# Substitutions in a nanobody modelled against a bacterial imine deaminase

The target was a bacterial reactive intermediate/imine deaminase, and the starting binder was a nanobody of 113 residues.

Target sequence: MSAKQPIHGAGVPASPIGRCNAPAIRAGDFVFLSAQSSTDAGGRIVPDTLEAEMARAFANIERILSAAGAGLSDVVQLRAYLDDPADLAEFNRLYPRFVSEPYPARTTLTGCLAGVVRFSADVVAYAPRASSER

Starting nanobody: QVQLVESGGGLVQPGRSLRLSCAASGYIASYLNKAWYRQAPGKQRELVASIIIGVFTEYADSVKGRFTISRDNGKNTVYLQMNSLKPEDTAVYYCNVGFGLYWGQGTQVTVSS

Predicted starting complex, target first:
């Protein structure tokens, strides 16, 4: 309905699919992001180490959140996707570099990216606009 | 309260060095992207350097090899080391966080004889 608003802004990454999903949708106080991966500004996949792919994916998430006036500290739910289950321990070691306490509720799935990227994540952020008027 | 505070600007001779600092306070310290932009009189603000959590750095072609962006672990501070300064580097330098979301007030760098 009218409460479902796409997020727009300079530098918001293009979807790799191109036409089937928005980078993010605001509904009330919440912002819902499509999963982000290690992609450049044109949506092209940039394969790399797990750490580098995480950094690029989280930077893409931050870019989208910033267009909504929010940041990673506003994330309340995160779903992490890892291609190789063997990366789980390293992922958990690196993860606190990108998010901070209090940590979002998290689901972690492995074996799910078909060799395309090592890491992907989607998030929901709590970013109320009415409270900023004070 | 969110604030970005730049320091380290000044007047220097060509060929000298300056180090700019940007201290972030409040929740903006947790942003992954930090950057330096500059704006010379009559010109558009341009990206000078950016850093994403210390993993990725990007530089304008005009400063590559002369300027280095870095961050201090444990501090909410990002630096721009500016070596071999040229008169064309004269500008107000701005700290930026969150891909254009938050800006500092700017610090003047003047390179002249």
């Amino acid at each position: 309905m009218s409460a479902k608003q796409p997020i727009h802004g300079a530098g918001v990454p293009a979807s790799p699919i191109g036409r089937c999903n928005a980078p993010a949708i605001r509904a009330g106080d919440f912002v819902f992001l499509s999963a982000q991966s290690s992609t450049d500004a044109g949506g092209r996949i940039v394969p790399d180490t797990l750490e580098a792919e995480m950094a690029r994916a989280f930077a893409n998430i931050e870019r989208i959140l910033s267009a909504a006036g929010a940041g990673l500290s506003d994330v309340v739910q995160l779903r992490a996707y890892l291609d190789d289950p063997a990366d789980l321990a390293e992922f958990n070691r690196l993860y606190p570099r990108f998010v901070s306490e209090p940590y979002p509720a998290r689901t972690t799935l492995t074996g799910c990216l078909a060799g395309v990227v090592r890491f992907s994540a989607d998030v929901v952020a709590y970013a109320p606009r009415a409270s900023s008027e004070r | 309260q969110v604030q970005l505070v730049e320091s380290g600007g000044g007047l220097v001779q060509p060929g000298r060095s300056l180090r700019l600092s940007c201290a972030a306070s409040g929740y903006i310290a947790s942003y992954l992207n930090k950057a330096w932009y500059r704006q010379a009189p009559g010109k558009q603000r341009e990206l000078v350097a950016s850093i994403i959590i210390g993993v990725f750095t990007e530089y304008a072609d005009s400063v590559k090899g002369r300027f280095t962006i870095s961050r201090d672990n444990g501090k909410n501070t990002v630096y721009l080391q500016m070596n071999s300064l040229k008169p064309e580097d004269t500008a107000v330098y701005y700290c930026n966080v969150g891909f254009g979301l938050y800006w500092g007030q700017g610090t003047q760098v003047t390179v002249s004889s």

All structures and effects described here came from computation, and none was measured. Residues are numbered sequentially along each chain, not by an antibody scheme.

The nanobody sat on a largely helical surface. In CDR1, Y31 lay against target E62 and G71 and hydrogen-bonded to the backbone of A70 and G71. Binder L32 nestled among target F58, E62, L72 and F98, and the backbones of L32 and N33 bonded to E62. In CDR2, I52, V55 and F56 covered the target helix from A52 to A59, while I53 met target R97 and F98. In CDR3, F99 rested on target A59, E62 and R63, and G98 and L101 engaged target S66.

Each variant was built on the baseline, the best design up to that point, and compared with it.

## 1. L32F/I53L/F56R/F99L

The variant L32F/I53L/F56R/F99L was predicted to destabilize the complex severely. It could not be placed reliably on the target, so its contacts were unknown. A larger residue at 32 may have crowded the hydrophobic patch, and arginine at 56 may have been repelled by the target's own R56, but no single substitution could be blamed. The baseline stood.

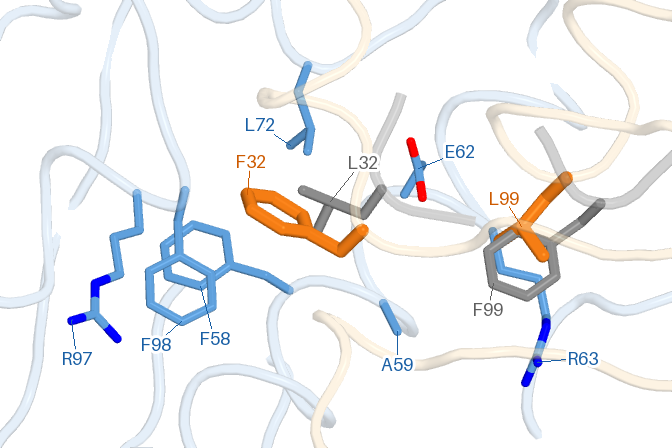
L32F and F99L near target F58, E62, R63 and F98, with old side chains gray, new ones orange and target residues blue. In every panel, a dashed line is a polar contact in that particular model; some don't hold up in repeat predictions, and the text doesn't count them.

## 2. L101F

L101F was expected to leave affinity about the same. The ring kept leucine's contact with target S66 and extended to G69, while binder Y31 lost its hydrogen bond to the G71 backbone. Gain and loss may have cancelled, and leucine was retained.

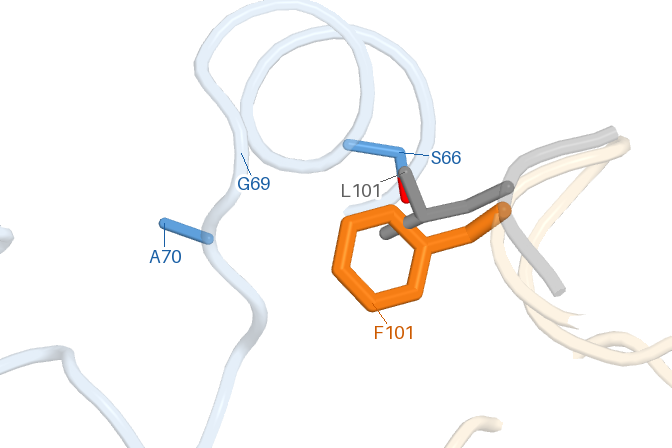
L101F beside target S66, G69 and A70.

## 3. V55I

With V55I, the modelled interaction got stronger. Valine had rested on target A55, whereas isoleucine met E51, a helical turn away. Its extra carbon probably improved its reach along the helix while preserving a branched, nonpolar shape. This variant became the baseline.

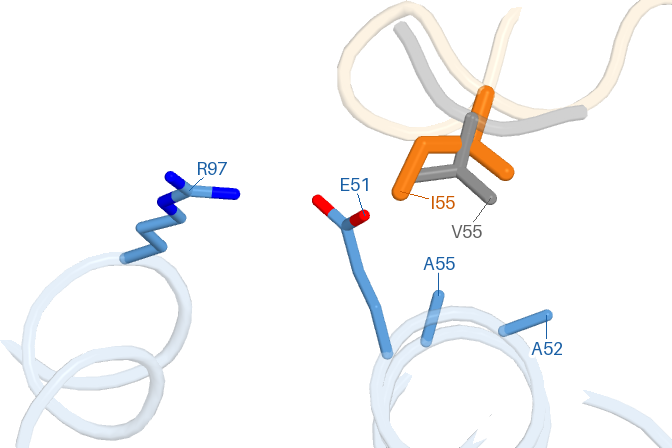
V55I with target E51, A52, A55 and R97.

## 4. F99Y

F99Y was expected to reduce affinity. Tyrosine still lay on target E62 and R63 but lost A59, and binder Y27 and Y31 both lost hydrogen bonds to the target G71 backbone. The added hydroxyl may have suited the small, nonpolar alanine poorly and displaced the ring. Phenylalanine stayed.

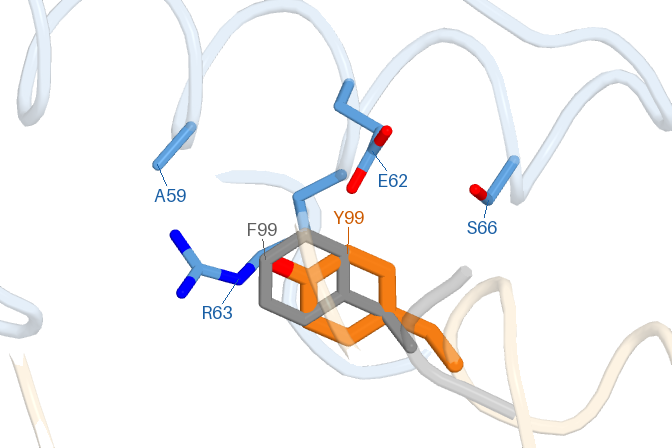
F99Y with target A59, E62, R63 and S66.

## 5. L101W

The prediction for L101W was that it would be very harmful. Leucine had touched target S66 and G69, but the tryptophan variant yielded no trustworthy pose. Since phenylalanine had been tolerated, the broader double ring may have been too much for this site. The substitution was dropped.

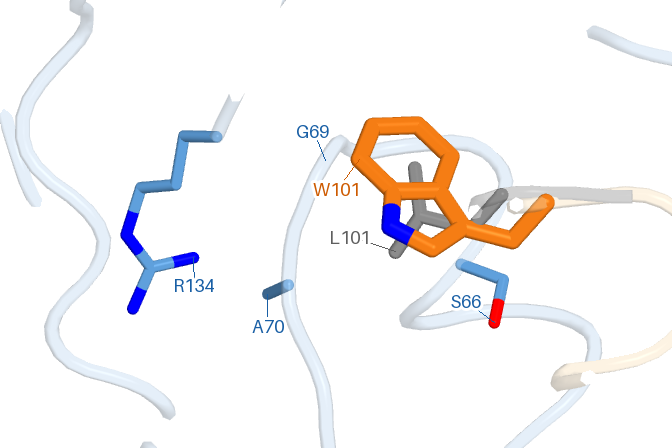
L101W with target S66, G69, A70 and R134.

## 6. N33Q/I53Q

Together, N33Q/I53Q were predicted to stabilize the complex. Position 33 kept its backbone bond to target E62. At 53, isoleucine had simply leaned on target R97 and F98; glutamine kept the F98 contact and hydrogen-bonded to the R97 backbone. Elsewhere, the binder F99 backbone gained a bond to target S66, while Y27 lost its contacts with target G71, S73 and D74.

Glutamine can lay its methylenes against a ring while its amide bonds nearby, a plausible advantage at 53, although neither substitution was tested alone. Both entered the baseline.

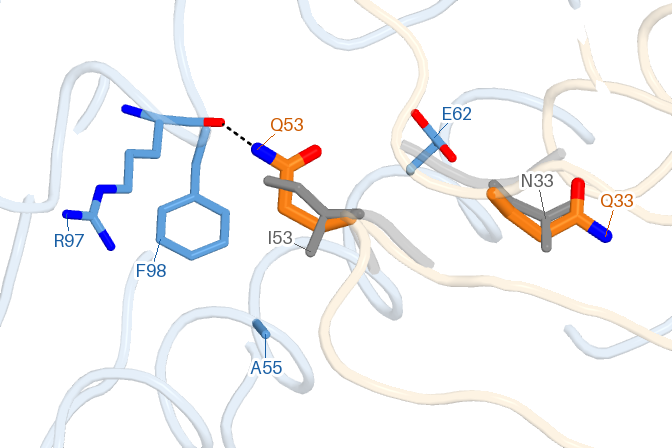
I53Q and N33Q with target A55, E62, R97 and F98.

## 7. S30I/G98R

S30I/G98R was expected to hurt badly. Binder S30 had only grazed the target, and G98 had bonded through its backbone to target S66. The variant had no dependable pose. Arginine may have lacked room where glycine had allowed a close approach, though S30I could also have contributed. Neither was kept.

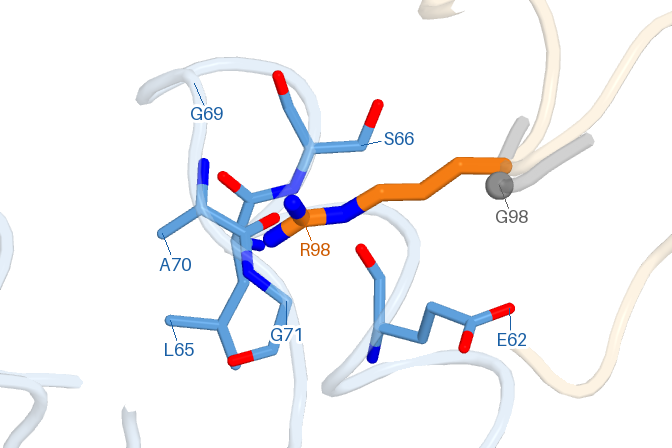
G98R, laid onto the earlier design's pose, near target E62, L65, S66 and G69.

## 8. L101G

The modelled interaction weakened with L101G. Leucine had covered target S66 and G69, whereas glycine hardly reached S66. Removing the side chain presumably cost useful packing and may have loosened the loop. The baseline was unchanged.

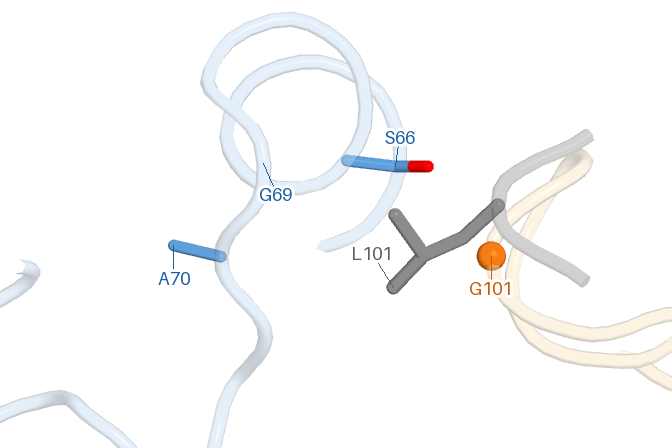
L101G opposite target S66, G69 and A70.

## 9. Q53L/F56I

Q53L/F56I was predicted to be harmful. Leucine still met target F98 but could not supply glutamine's bond to the R97 backbone. Isoleucine at 56 held target A55 and R56 but lost A52, and binder F99 lost its bond to S66. New contacts from binder Y31 and I55 apparently did not compensate, and the pair was discarded.

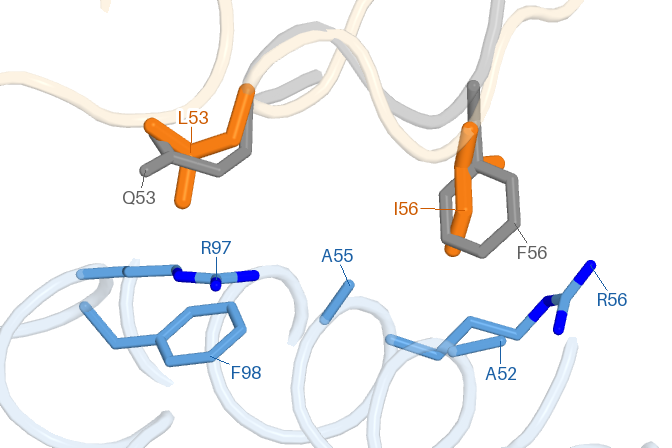
F56I and Q53L with target A52, A55, R56, R97 and F98.

## 10. F56I

On its own, F56I was expected to reduce affinity. Isoleucine touched the same target residues as phenylalanine, A52, A55 and R56, and binder I52 and I55 gained packing. In CDR3, however, F99 lost its bond to target S66 and L101 left G69. A flat ring may cover the alanines and arginine better than a smaller branched chain. F56 remained.

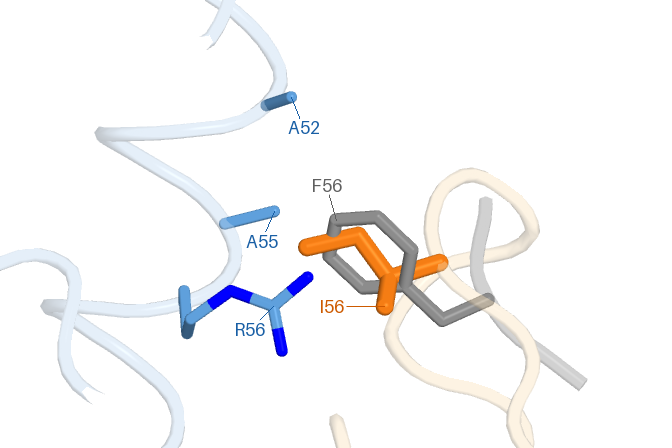
F56I against target A52, A55 and R56.

## 11. L101I

L101I was predicted to destabilize the complex. Both isomers lay against target S66 and G69, so the contacts offered no explanation. Branching nearer the backbone may have suited the loop less well. Leucine was kept.

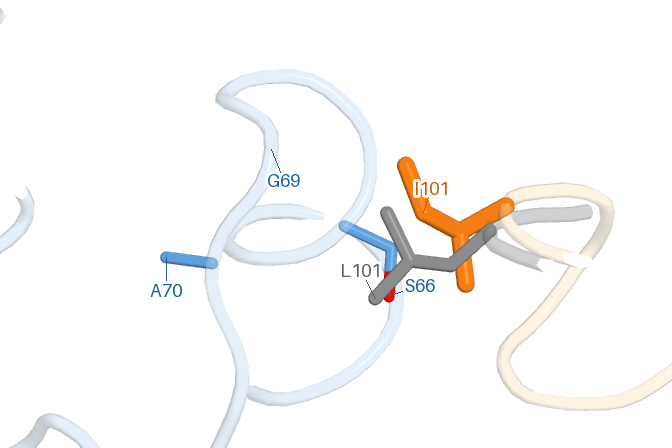
L101I near target S66, G69 and A70.

## 12. S30N/F56I

Combining S30N/F56I made the modelled interaction weaker. Serine had brushed target E62, L72 and S100, but asparagine found no lasting partner. Position 56 lost target A52, which binder I55 picked up, and CDR3 suffered the same losses as with F56I alone. Asparagine evidently did not rescue that substitution, and the baseline held.

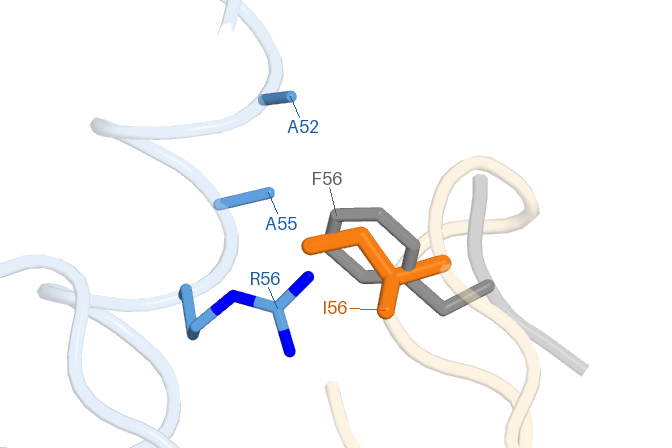
F56I with target A52, A55 and R56.

## 13. F56Q

A large drop in affinity was predicted for F56Q. Glutamine retained target R56 but left both A52 and A55, and binder F99 lost its bond to S66, although Y31 gained contacts at target A70 and G71. Alanine methyl groups offer an amide nothing to bond with, which may be why glutamine fared worse than isoleucine. It was not adopted.

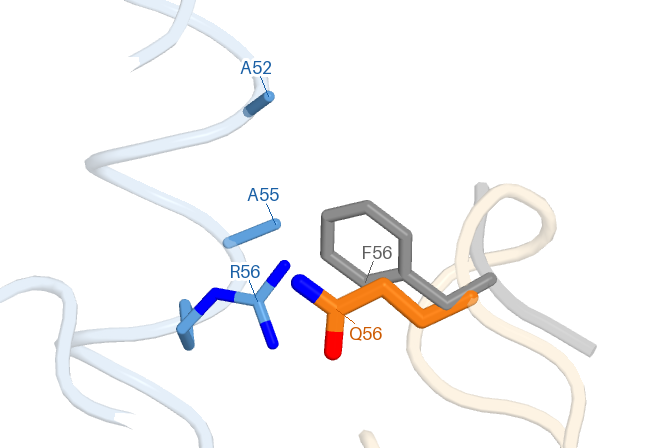
F56Q facing target A52, A55 and R56.

## 14. S30R

S30R was expected to hurt. Like serine, arginine only skimmed the target, now at S73, S100 and E101, and formed no salt bridge with the glutamate. Binder Y31 gained backbone partners at target A70 and G71, while F99 lost its bond to S66. The new charge seemed to earn little, and serine stayed.

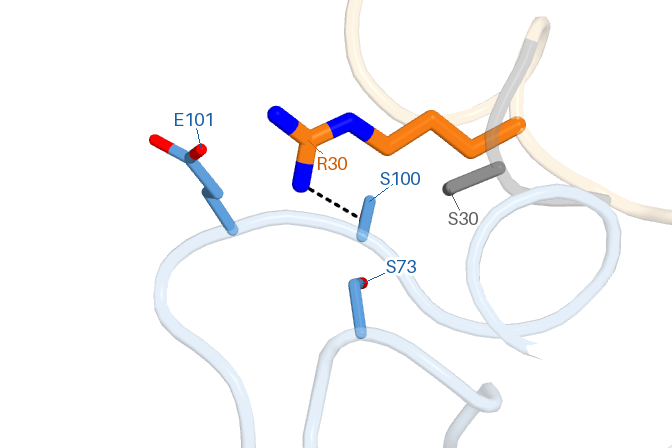
S30R near target S73, S100 and E101.

## 15. S30L/G54D/F56I/L101R

The variant S30L/G54D/F56I/L101R was expected to enhance affinity. Leucine at 30 settled against target S100, which serine had scarcely touched. Aspartate at 54 formed a salt bridge with target R97, where glycine had had no regular partner. Isoleucine at 56 kept target A55 and R56 but lost A52.

Arginine at 101 preserved the packing on target S66 and G69, extended it to A70, and hydrogen-bonded to the G69 and A70 backbone. Loops often expose carbonyl oxygens, which suit arginine's long reach and multiple donors. Binder Y31 and I52 also gained contacts, while F99 lost its bond to S66.

Because F56I alone had been predicted to hurt, the other substitutions probably outweighed it, but their shares could not be separated. All four passed into the baseline.

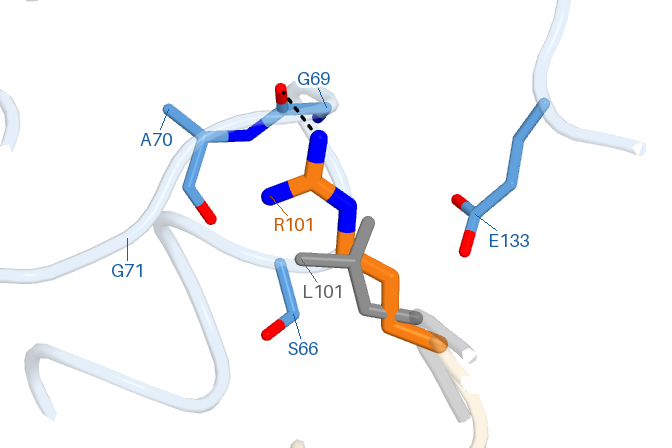
L101R with target S66, G69, A70, G71 and E133.

## 16. Q53I/D54N/I55V/R101L

With Q53I/D54N/I55V/R101L, the modelled interaction became much weaker. Isoleucine at 53 touched target R97 and F98 without the backbone bond, and neutral asparagine at 54 lost the salt bridge. Valine at 55 kept target E51, A52 and A55 but no longer reached F98. Leucine at 101 held only S66, giving up the target loop. The result supported the value of these interactions as a group, and the baseline was retained.

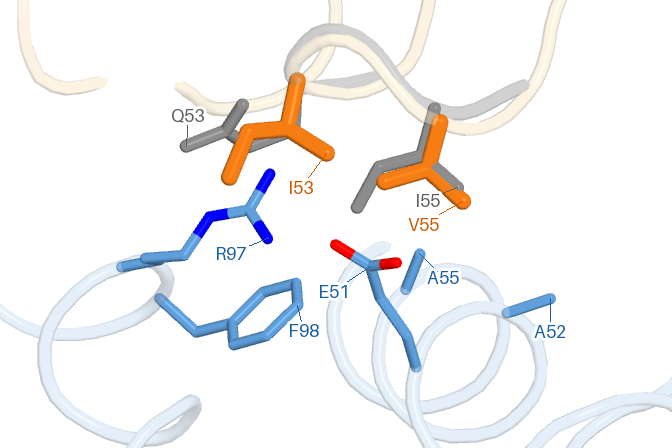
I55V and Q53I with target E51, A52, A55, R97 and F98.

## The resulting design

The best design was variant 15, which carried S30L/N33Q/I53Q/G54D/V55I/F56I/L101R relative to the start. It was predicted to bind far more strongly than the starting nanobody, with moderate confidence in the modelled interface.

Final nanobody: QVQLVESGGGLVQPGRSLRLSCAASGYIALYLQKAWYRQAPGKQRELVASIIQDIITEYADSVKGRFTISRDNGKNTVYLQMNSLKPEDTAVYYCNVGFGRYWGQGTQVTVSS

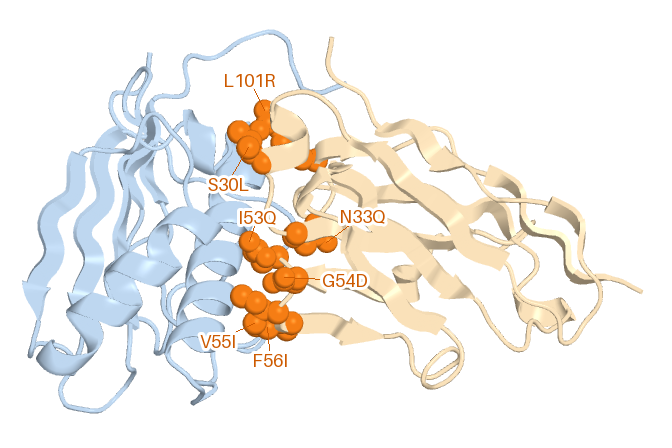
The final complex, with the target pale blue, the binder pale orange and side chains that differ from the start as orange spheres.

## What the target wants from a binder

The predictions favored nonpolar cover over the target's helices. Binder L32 lay by target F58, L72 and F98, I52 by A55 and A59, and F99 across A59, E62 and R63. Isoleucine was preferred to valine at 55. At 56, phenylalanine beat isoleucine in direct comparison, even though the final design carried the latter. Backbone bonds from binder 32 and 33 to target E62, and from G98 to S66, were present at both start and finish.

Around this core, the predictions favored polar side chains with definite partners: glutamine at 53 for the target R97 backbone, aspartate at 54 for its charge, and arginine at 101 for the G69 and A70 backbone. Leucine at 30 added a contact with target S100. These preferences all rested on combined substitutions.

The predictions argued against glutamine at 56, tyrosine at 99, arginine at 30, and glycine, isoleucine or tryptophan at 101. Enlarging L32 or G98 also looked risky, although each was tried only alongside other changes.